# Side-chain swaps in an antibody Fv against a Serratia immunity protein

The target is a contact-dependent growth inhibition system immunity protein from Serratia: MMQEYPLLDNLMGGYFNQDADLISGSTELEGMIDYYLQGASENLLWGLLEEMNNFQIAHAADLDVAFAERYPSESDVSPVKEFLDIFRQRIKAKLA

The starting Fv, with heavy (HC) and light (LC) chains each numbered sequentially: VH: EVQLQESGPSLVKPSQTLSLTCSVTGDSITNGYWSWIRKFPGNKLEYMGYISGKGSTYYHPSLKSRISITRDTSKNQHYLQLSSVTTEDTATYYCANLHKGYWGEGTLVTVSA VL: DIVLTQSPATLSVTPGDSVSLSCRASQSVEDFLHWYQQKSHESPRLLIKYASELESGIPSRFSGSGSGTDFTLSINSVETEDFGMYFCQQSFFPPYTFGGGTKLEIK

Co-folded model of the target and the binder:
């Protein structure tokens, strides 16, 4: 529906939650991302790129606030722009 | 080697439906995003829409009432239908996977009475 | 829609010259800006992806730079096979859009 981000919701709820270090075996952002990527299909990753871009455009003026409101119980990844930048870079590298 | 090839009628009458097929070899259409792009006289390119490897679609808002992109995964083909065409739909039509840089050879479709 | 404006519309050069082609976006597309070459009666050929990543098989005389709204395609020492049309394309936000093109022609 309008403002739906099922892939981003799954990423945050399933992997970047309060147990993210236990899930990934890493306390570092890039290790958490790499753990997620090893199980992700090409279709999933292209879709996730699109959702991240759409979220950022829809919330350009208040990105950190909007992200925190959607994922209030998940990992704090602020600044969200940096989180998205790092994530998208690694997605693009894996898809290459 | 991945190859994309458009096929379909080169001449369509106004008010009819333009129907094209994209045949893909060397890669599966169940992976990635498969798009239609058209190039008008005067070299203007327009992105028309895509069908994803999972079958979801996106259509350019200006075409949304007239466009359909579908697929047959058993034939590894995807299809463009554009209804109610006018002479303004005269263009070279390409199928593509923009993420991977794959483009078909293009097919000129002329809409003329 | 995100509008991509290419300049100049035409570049007339002699083989061996170095050139720069401009693409400007109406709003930020980050680095989701790609460059294509299209010669007469051929399909577009991807040259540069994500503003600066040279596509496999593309000669190193091609390079891309920029981010956000201002992007440049550079060709160092133009060769005779380089003449044709060049388009930028953004994939940041749908509908994806193309620039109007720059024609590179022999002087």
């Amino acid at each position: 529906m309008m403002q739906e981000y099922p892939l981003l919701d799954n990423l945050m709820g399933g992997y970047f939650n309060q147990d993210a270090d236990l899930i990934s075996g890493s306390t570092e952002l890039e290790g958490m991302i790499d753990y997620y990527l090893q199980g992700a299909s090409e279709n999933l990753l292209w879709g996730l790129l699109e959702e991240m871009n759409n979220f950022q455009i829809a919330h350009a003026a208040d990105l950190d606030v909007a992200f925190a409101e959607r994922y209030p119980s998940e990992s704090d990844v602020s600044p969200v722009k940096e989180f998205l930048d790092i994530f998208r870079q690694r997605i693009k590298a894996k898809l290459a | 080697e991945v190859q994309l090839q458009e096929s379909g009628p080169s001449l369509v009458k106004p008010s009819q439906t333009l129907s094209l097929t994209c045949s893909v070899t060397g890669d599966s259409i169940t992976n990635g995003y498969w798009s239609w792009i058209r190039k008008f006289p005067g070299n203007k390119l327009e992105y028309m829409g895509y069908i994803s490897g999972k079958g979801s679609t996106y259509y350019h808002p200006s075409l949304k009432s007239r466009i359909s992109i579908t697929r047959d995964t058993s034939k590894n083909q995807h299809y463009l239908q554009l209804s109610s065409v006018t002479t303004e739909d005269t263009a070279t039509y390409y199928c593509a996977n923009l993420h991977k840089g794959y483009w078909g050879e293009g097919t000129l479709v002329t809409v003329s009475a | 829609d995100i509008v991509l404006t290419q300049s100049p519309a035409t570049l007339s050069v002699t083989p061996g010259d170095s050139v720069s082609l401009s693409c400007r976006a109406s709003q930020s597309v980050e680095d989701f800006l790609h460059w294509y070459q299209q010669k007469s009666h051929e399909s577009p050929r991807l040259l540069i992806k994500y503003a600066s990543e040279l596509e496999s098989g593309i000669p190193s005389r091609f390079s891309g730079s920029g981010s956000g709204t201002d992007f440049t395609l550079s060709i160092n020492s133009v060769e005779t096979e380089d003449f044709g049309m060049y388009f930028c394309q953004q994939s940041f936000f749908p509908p994806y859009t193309f620039g109007g093109g720059t024609k590179l022609e022999i002087k």

All structures and binding effects here are computed, not measured, and may be mistaken.

## HC Y50D and G53L, LC Y50R and F93H

Predicted binding is greatly reduced relative to the starting design, the first incumbent. There, HC Tyr50 hydrogen-bonds to target Glu50, LC Tyr50 lies against target Lys92, and LC Phe93 covers target Asn54 and Ile57. The variant has no reliable pose. Both Tyr50 swaps could create like-charge repulsion, but their effects are not isolated.

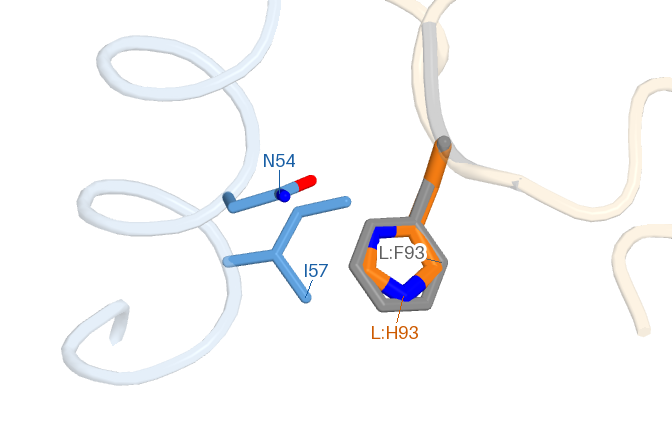
LC F93H overlaid on the incumbent's pose, with the old side chain gray, the new one orange, and target Asn54 and Ile57 blue. Dashes in these pictures mark polar contacts in a single prediction; the text follows the consensus of the predictions, so the two can differ.

## HC Y33R and Y50R, LC E30D and F32W

This combination is computed to be strongly unfavorable. It removes the HC tyrosines that meet target Trp46, Gly47 and Glu50, shortens the LC acid reaching target Gln56 and Lys81, and enlarges the ring against target Asn53 and Arg88. The new contacts are uncertain, and any of the swaps could be responsible.

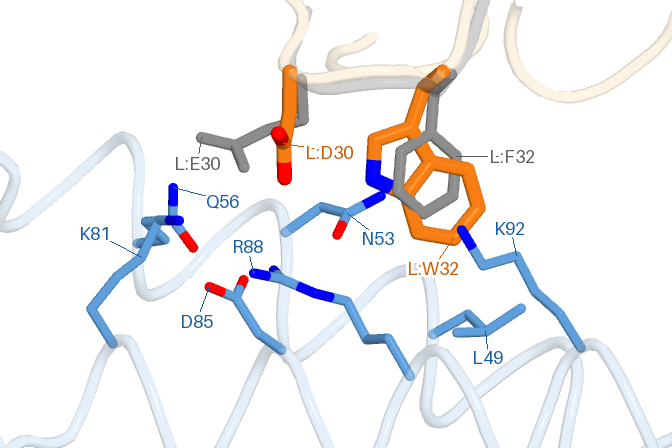
LC F32W and E30D overlaid on the incumbent's pose, near target Asn53, Gln56, Lys81 and Arg88.

## HC Y50L

This swap alone sharply reduces predicted binding. Leucine cannot reproduce the tyrosine's hydrogen bond to target Glu50, and the variant cannot be placed with confidence. The hydroxyl, the ring or both probably matter.

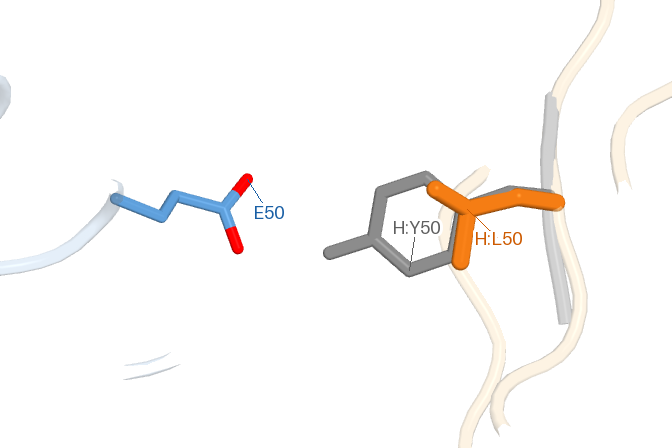
HC Y50L overlaid on the incumbent's pose, beside target Glu50.

## LC F92I

Isoleucine here is computed to be highly unfavorable. LC Phe92 rests against target Asn53 and Ile57, and its backbone hydrogen-bonds to that asparagine. No dependable arrangement emerges for the variant, suggesting that a branched aliphatic group cannot replace the flat ring.

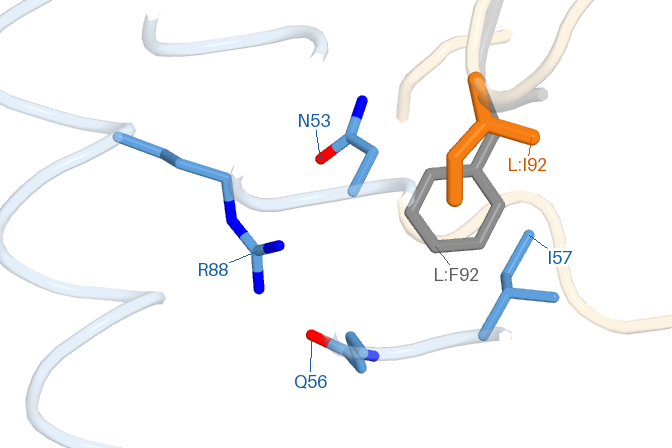
LC F92I overlaid on the incumbent's pose, with target Asn53, Gln56, Ile57 and Arg88.

## HC G32D

Predicted binding falls steeply. HC Gly32 makes a backbone hydrogen bond to target Asn43, whereas the aspartate's contacts are unresolved. A charged side chain may crowd this close approach or be repelled by target Glu42.

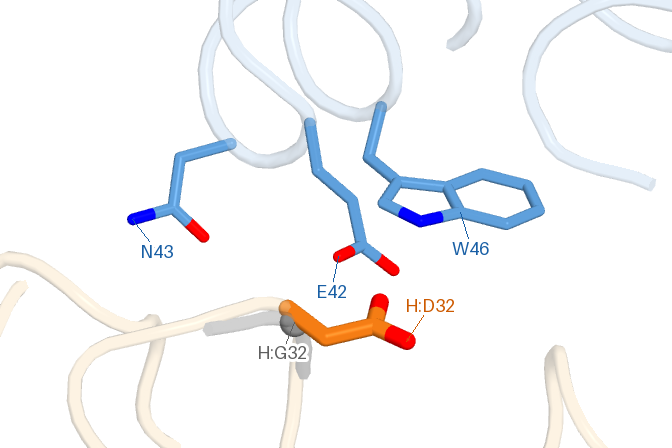
HC G32D overlaid on the incumbent's pose, with target Glu42, Asn43 and Trp46.

## LC F92L

With leucine, predicted binding is much reduced. The ring's contacts with target Asn53 and Ile57 have no trustworthy counterpart in the variant. Together with the isoleucine result, this implies that hydrophobicity alone is insufficient and that the ring's size or shape matters.

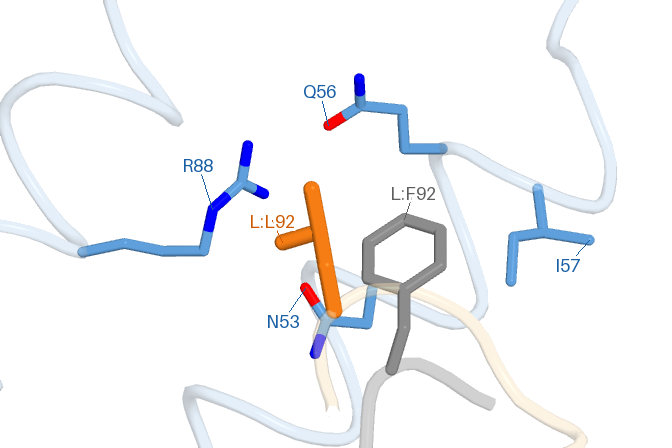
LC F92L with target Asn53, Gln56, Ile57 and Arg88.

## HC H99F

The swap is computed to be very unfavorable. HC His99 lies against target Trp46, and the variant has no well-defined binding mode. Phenylalanine is also aromatic, so histidine's smaller size or polar nitrogens may be what suits this site.

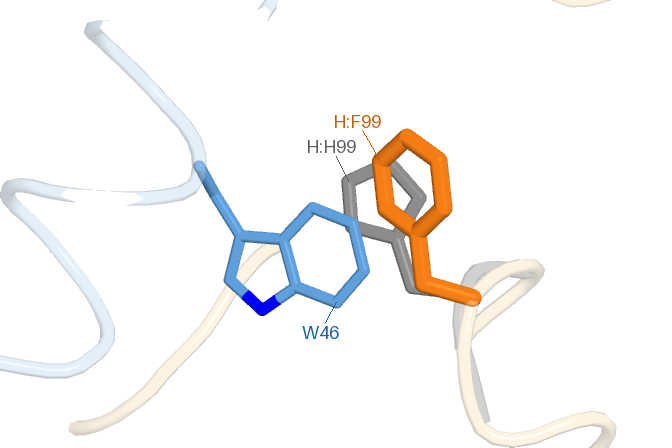
HC H99F overlaid on the incumbent's pose, beside target Trp46.

## HC Y33S, LC E30W, D31W and F93Q

Predicted binding drops far below the incumbent's. LC Glu30 and Asp31 form salt bridges with target Lys81 and Lys92, respectively, which tryptophan cannot do. Serine also lacks the HC ring that meets target Trp46. These losses are plausible causes, but the variant's placement is uncertain and the effects cannot be separated.

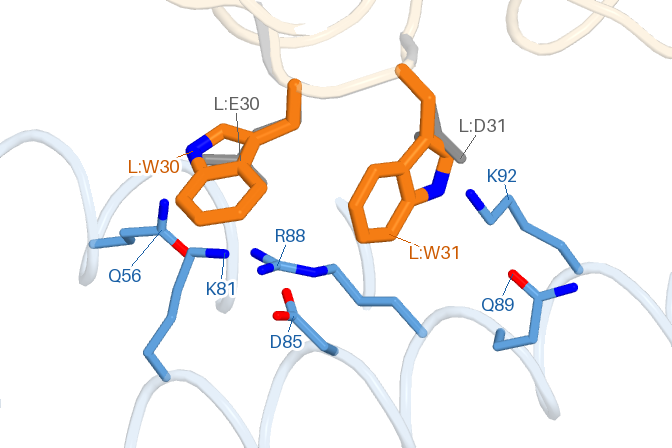
LC E30W and D31W overlaid on the incumbent's pose, near target Gln56, Lys81, Gln89 and Lys92.

## HC Y33I

This variant shows a large reduction in predicted binding. HC Tyr33 leans on target Trp46 and hydrogen-bonds to the backbone of target Gly47. Isoleucine offers neither an aromatic face nor a hydroxyl, which may explain why no convincing complex is obtained.

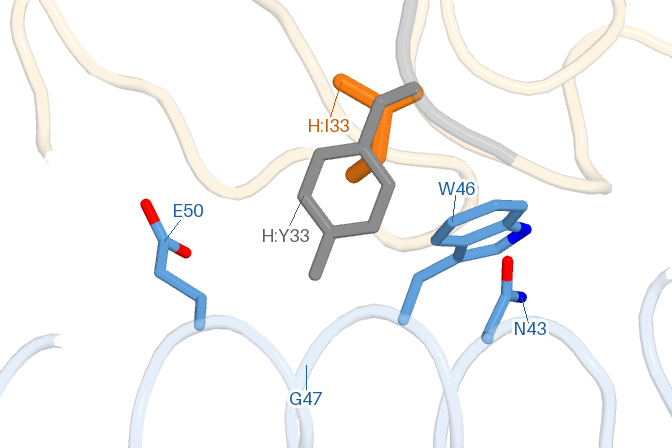
HC Y33I overlaid on the incumbent's pose, with target Asn43, Trp46, Gly47 and Glu50.

## LC Y50V

Valine is computed to be strongly unfavorable. LC Tyr50 lies along target Lys92, and an aromatic ring suits both the hydrocarbon stem and the charged tip of a lysine. Valine is probably too short to do the same, although its position is undetermined.

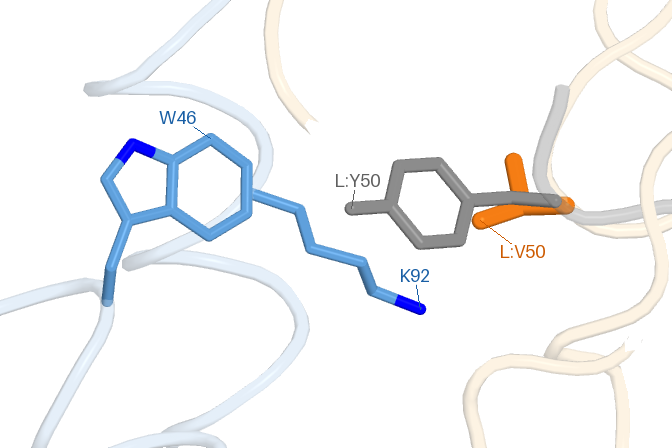
LC Y50V overlaid on the incumbent's pose, with target Trp46 and Lys92.

## HC Y50K and G53R, LC D31Y and P94I

Together these swaps greatly reduce predicted binding. They remove the HC tyrosine bonded to target Glu50 and the LC salt bridge to target Lys92, while HC Gly53 and LC Pro94 have only marginal contacts to lose. Lysine could in principle pair with target Glu50, but no reliable pose supports that pairing.

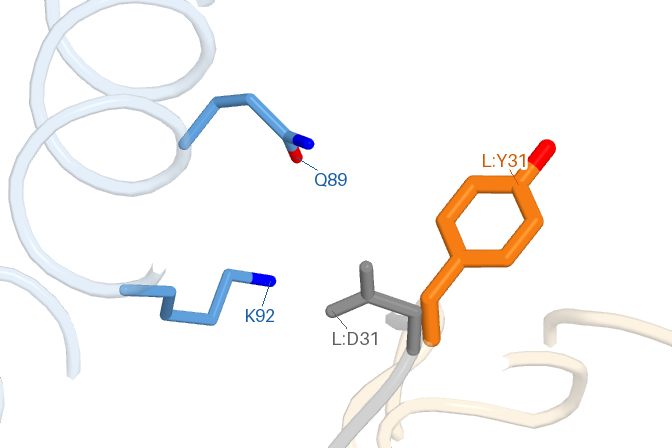
LC D31Y overlaid on the incumbent's pose, with target Gln89 and Lys92.

## LC F32A

Predicted binding is severely reduced, and the starting design remains the incumbent. LC Phe32 sits against target Asn53 and Arg88. A methyl group would probably leave a gap there, though the variant's geometry is unresolved.

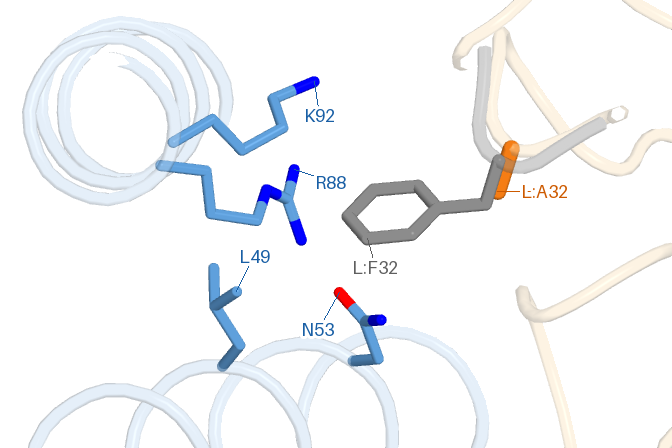
LC F32A overlaid on the incumbent's pose, with target Leu49, Asn53, Arg88 and Lys92.

## LC F93G

Predicted binding is improved, and this variant becomes the incumbent. LC Phe93 covers target Asn54 and Ile57, whereas glycine only grazes the isoleucine. The contacts therefore do not explain the gain. Glycine may let the loop settle more comfortably around neighboring LC Phe92.

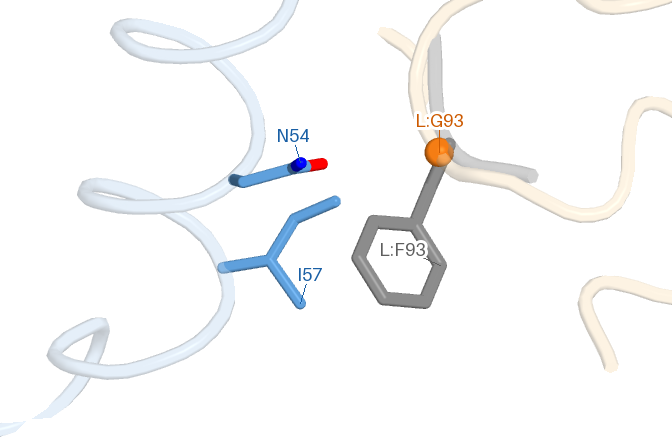
LC F93G with target Asn54 and Ile57.

## HC K54E

The charge reversal is computed to be favorable and joins LC F93G in the incumbent. Both lysine and glutamate rest against target Asn43. Elsewhere, HC Tyr33 gains contact with target Asn43, and LC Tyr96 gains a hydrogen bond to target Glu50. Glutamate may shift the fit slightly, since it forms no evident salt bridge itself.

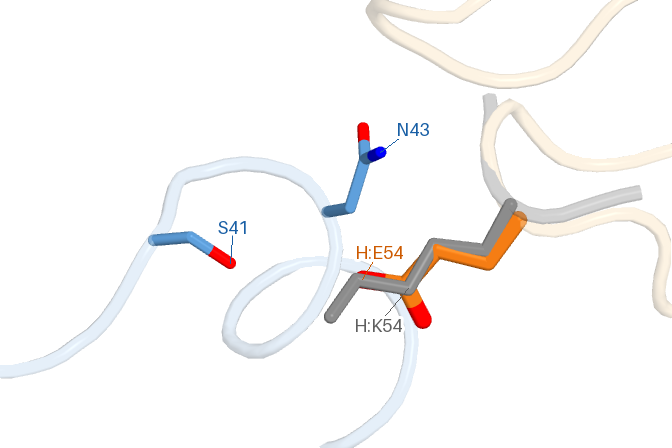
HC K54E with target Ser41 and Asn43.

## HC G32Q and Y50F, LC D31L and P94D

Against the updated incumbent, predicted binding is greatly reduced, so none of these swaps is kept. Phenylalanine lacks the hydroxyl that bonds to target Glu50, and leucine cannot keep LC Asp31's polar links to target Gln89 and Lys92. Glutamine adds bulk near target Asn43, while aspartate replaces a proline now touching target Glu50 and Asn54. Each could contribute, but the new contacts cannot be established.

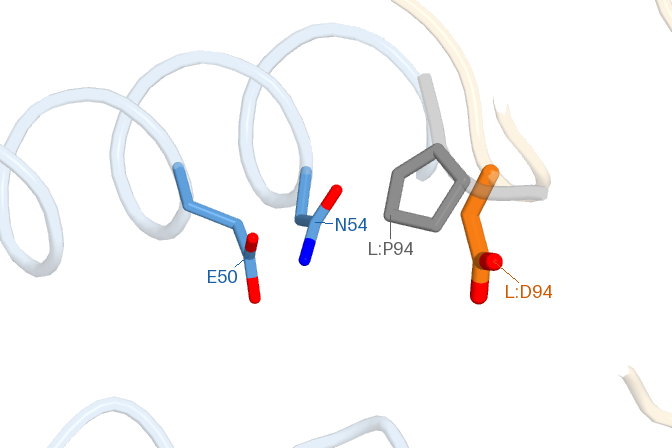
LC P94D overlaid on the incumbent's pose, with target Glu50 and Asn54.

## HC N31L, S52N and L98I, LC S91T

This set improves predicted binding and is carried forward whole. HC Leu31 brushes target Glu42 as well as Asn43, LC Thr91 keeps a glancing contact with target Asn53, and HC positions 52 and 98 make no persistent contact before or after. HC Tyr33 gains a hydrogen bond to target Glu50 while losing its packing against target Asn43 and its bonds to the backbone of target Asn43 and Gly47. The benefit may be indirect, and no single swap can be credited.

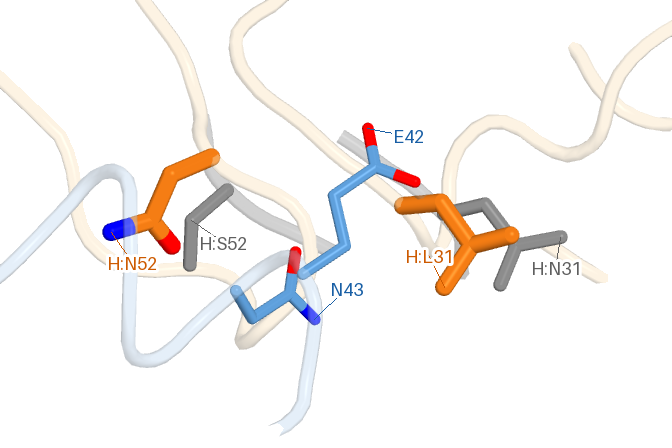
HC N31L and S52N with target Glu42 and Asn43.

## HC N31L, S52N, K54E and L98I with LC S91T and F93G

The best design overall carries these six swaps. Its predicted binding is greatly improved over the start, and its interface is modelled with confidence.

Its sequence is: VH: EVQLQESGPSLVKPSQTLSLTCSVTGDSITLGYWSWIRKFPGNKLEYMGYINGEGSTYYHPSLKSRISITRDTSKNQHYLQLSSVTTEDTATYYCANIHKGYWGEGTLVTVSA VL: DIVLTQSPATLSVTPGDSVSLSCRASQSVEDFLHWYQQKSHESPRLLIKYASELESGIPSRFSGSGSGTDFTLSINSVETEDFGMYFCQQTFGPPYTFGGGTKLEIK

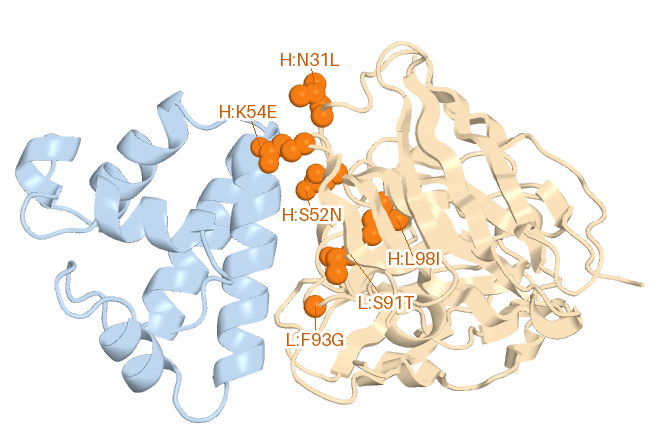
The whole final complex, with the target pale blue, the binder pale orange, and side chains that differ from the start as orange spheres.

On the heavy chain, the predictions favor tyrosines at 33 and 50 to hydrogen-bond with target Glu50, and HC Tyr33 and His99 against target Trp46. They also favor glycine at HC 32, whose backbone joins that of HC Thr30 in bonding to target Asn43. HC Lys100 pairs with target Glu42 and LC Tyr96 bonds to target Glu50, although no swap tests either.

On the light chain, they favor aromatic rings: LC Phe32 against target Asn53 and Arg88, LC Tyr50 against target Lys92, and LC Phe92 against target Asn53 and Ile57. Acids at LC 30 and 31 complement target Lys81 and Lys92, though these positions are varied only in combinations. Glycine at LC 93 and glutamate at HC 54 are each computed to help.

The predictions argue against replacing the central rings with aliphatic side chains, putting phenylalanine at HC 99, or adding an acid at HC 32. They favor keeping those residues and adjusting the positions around them.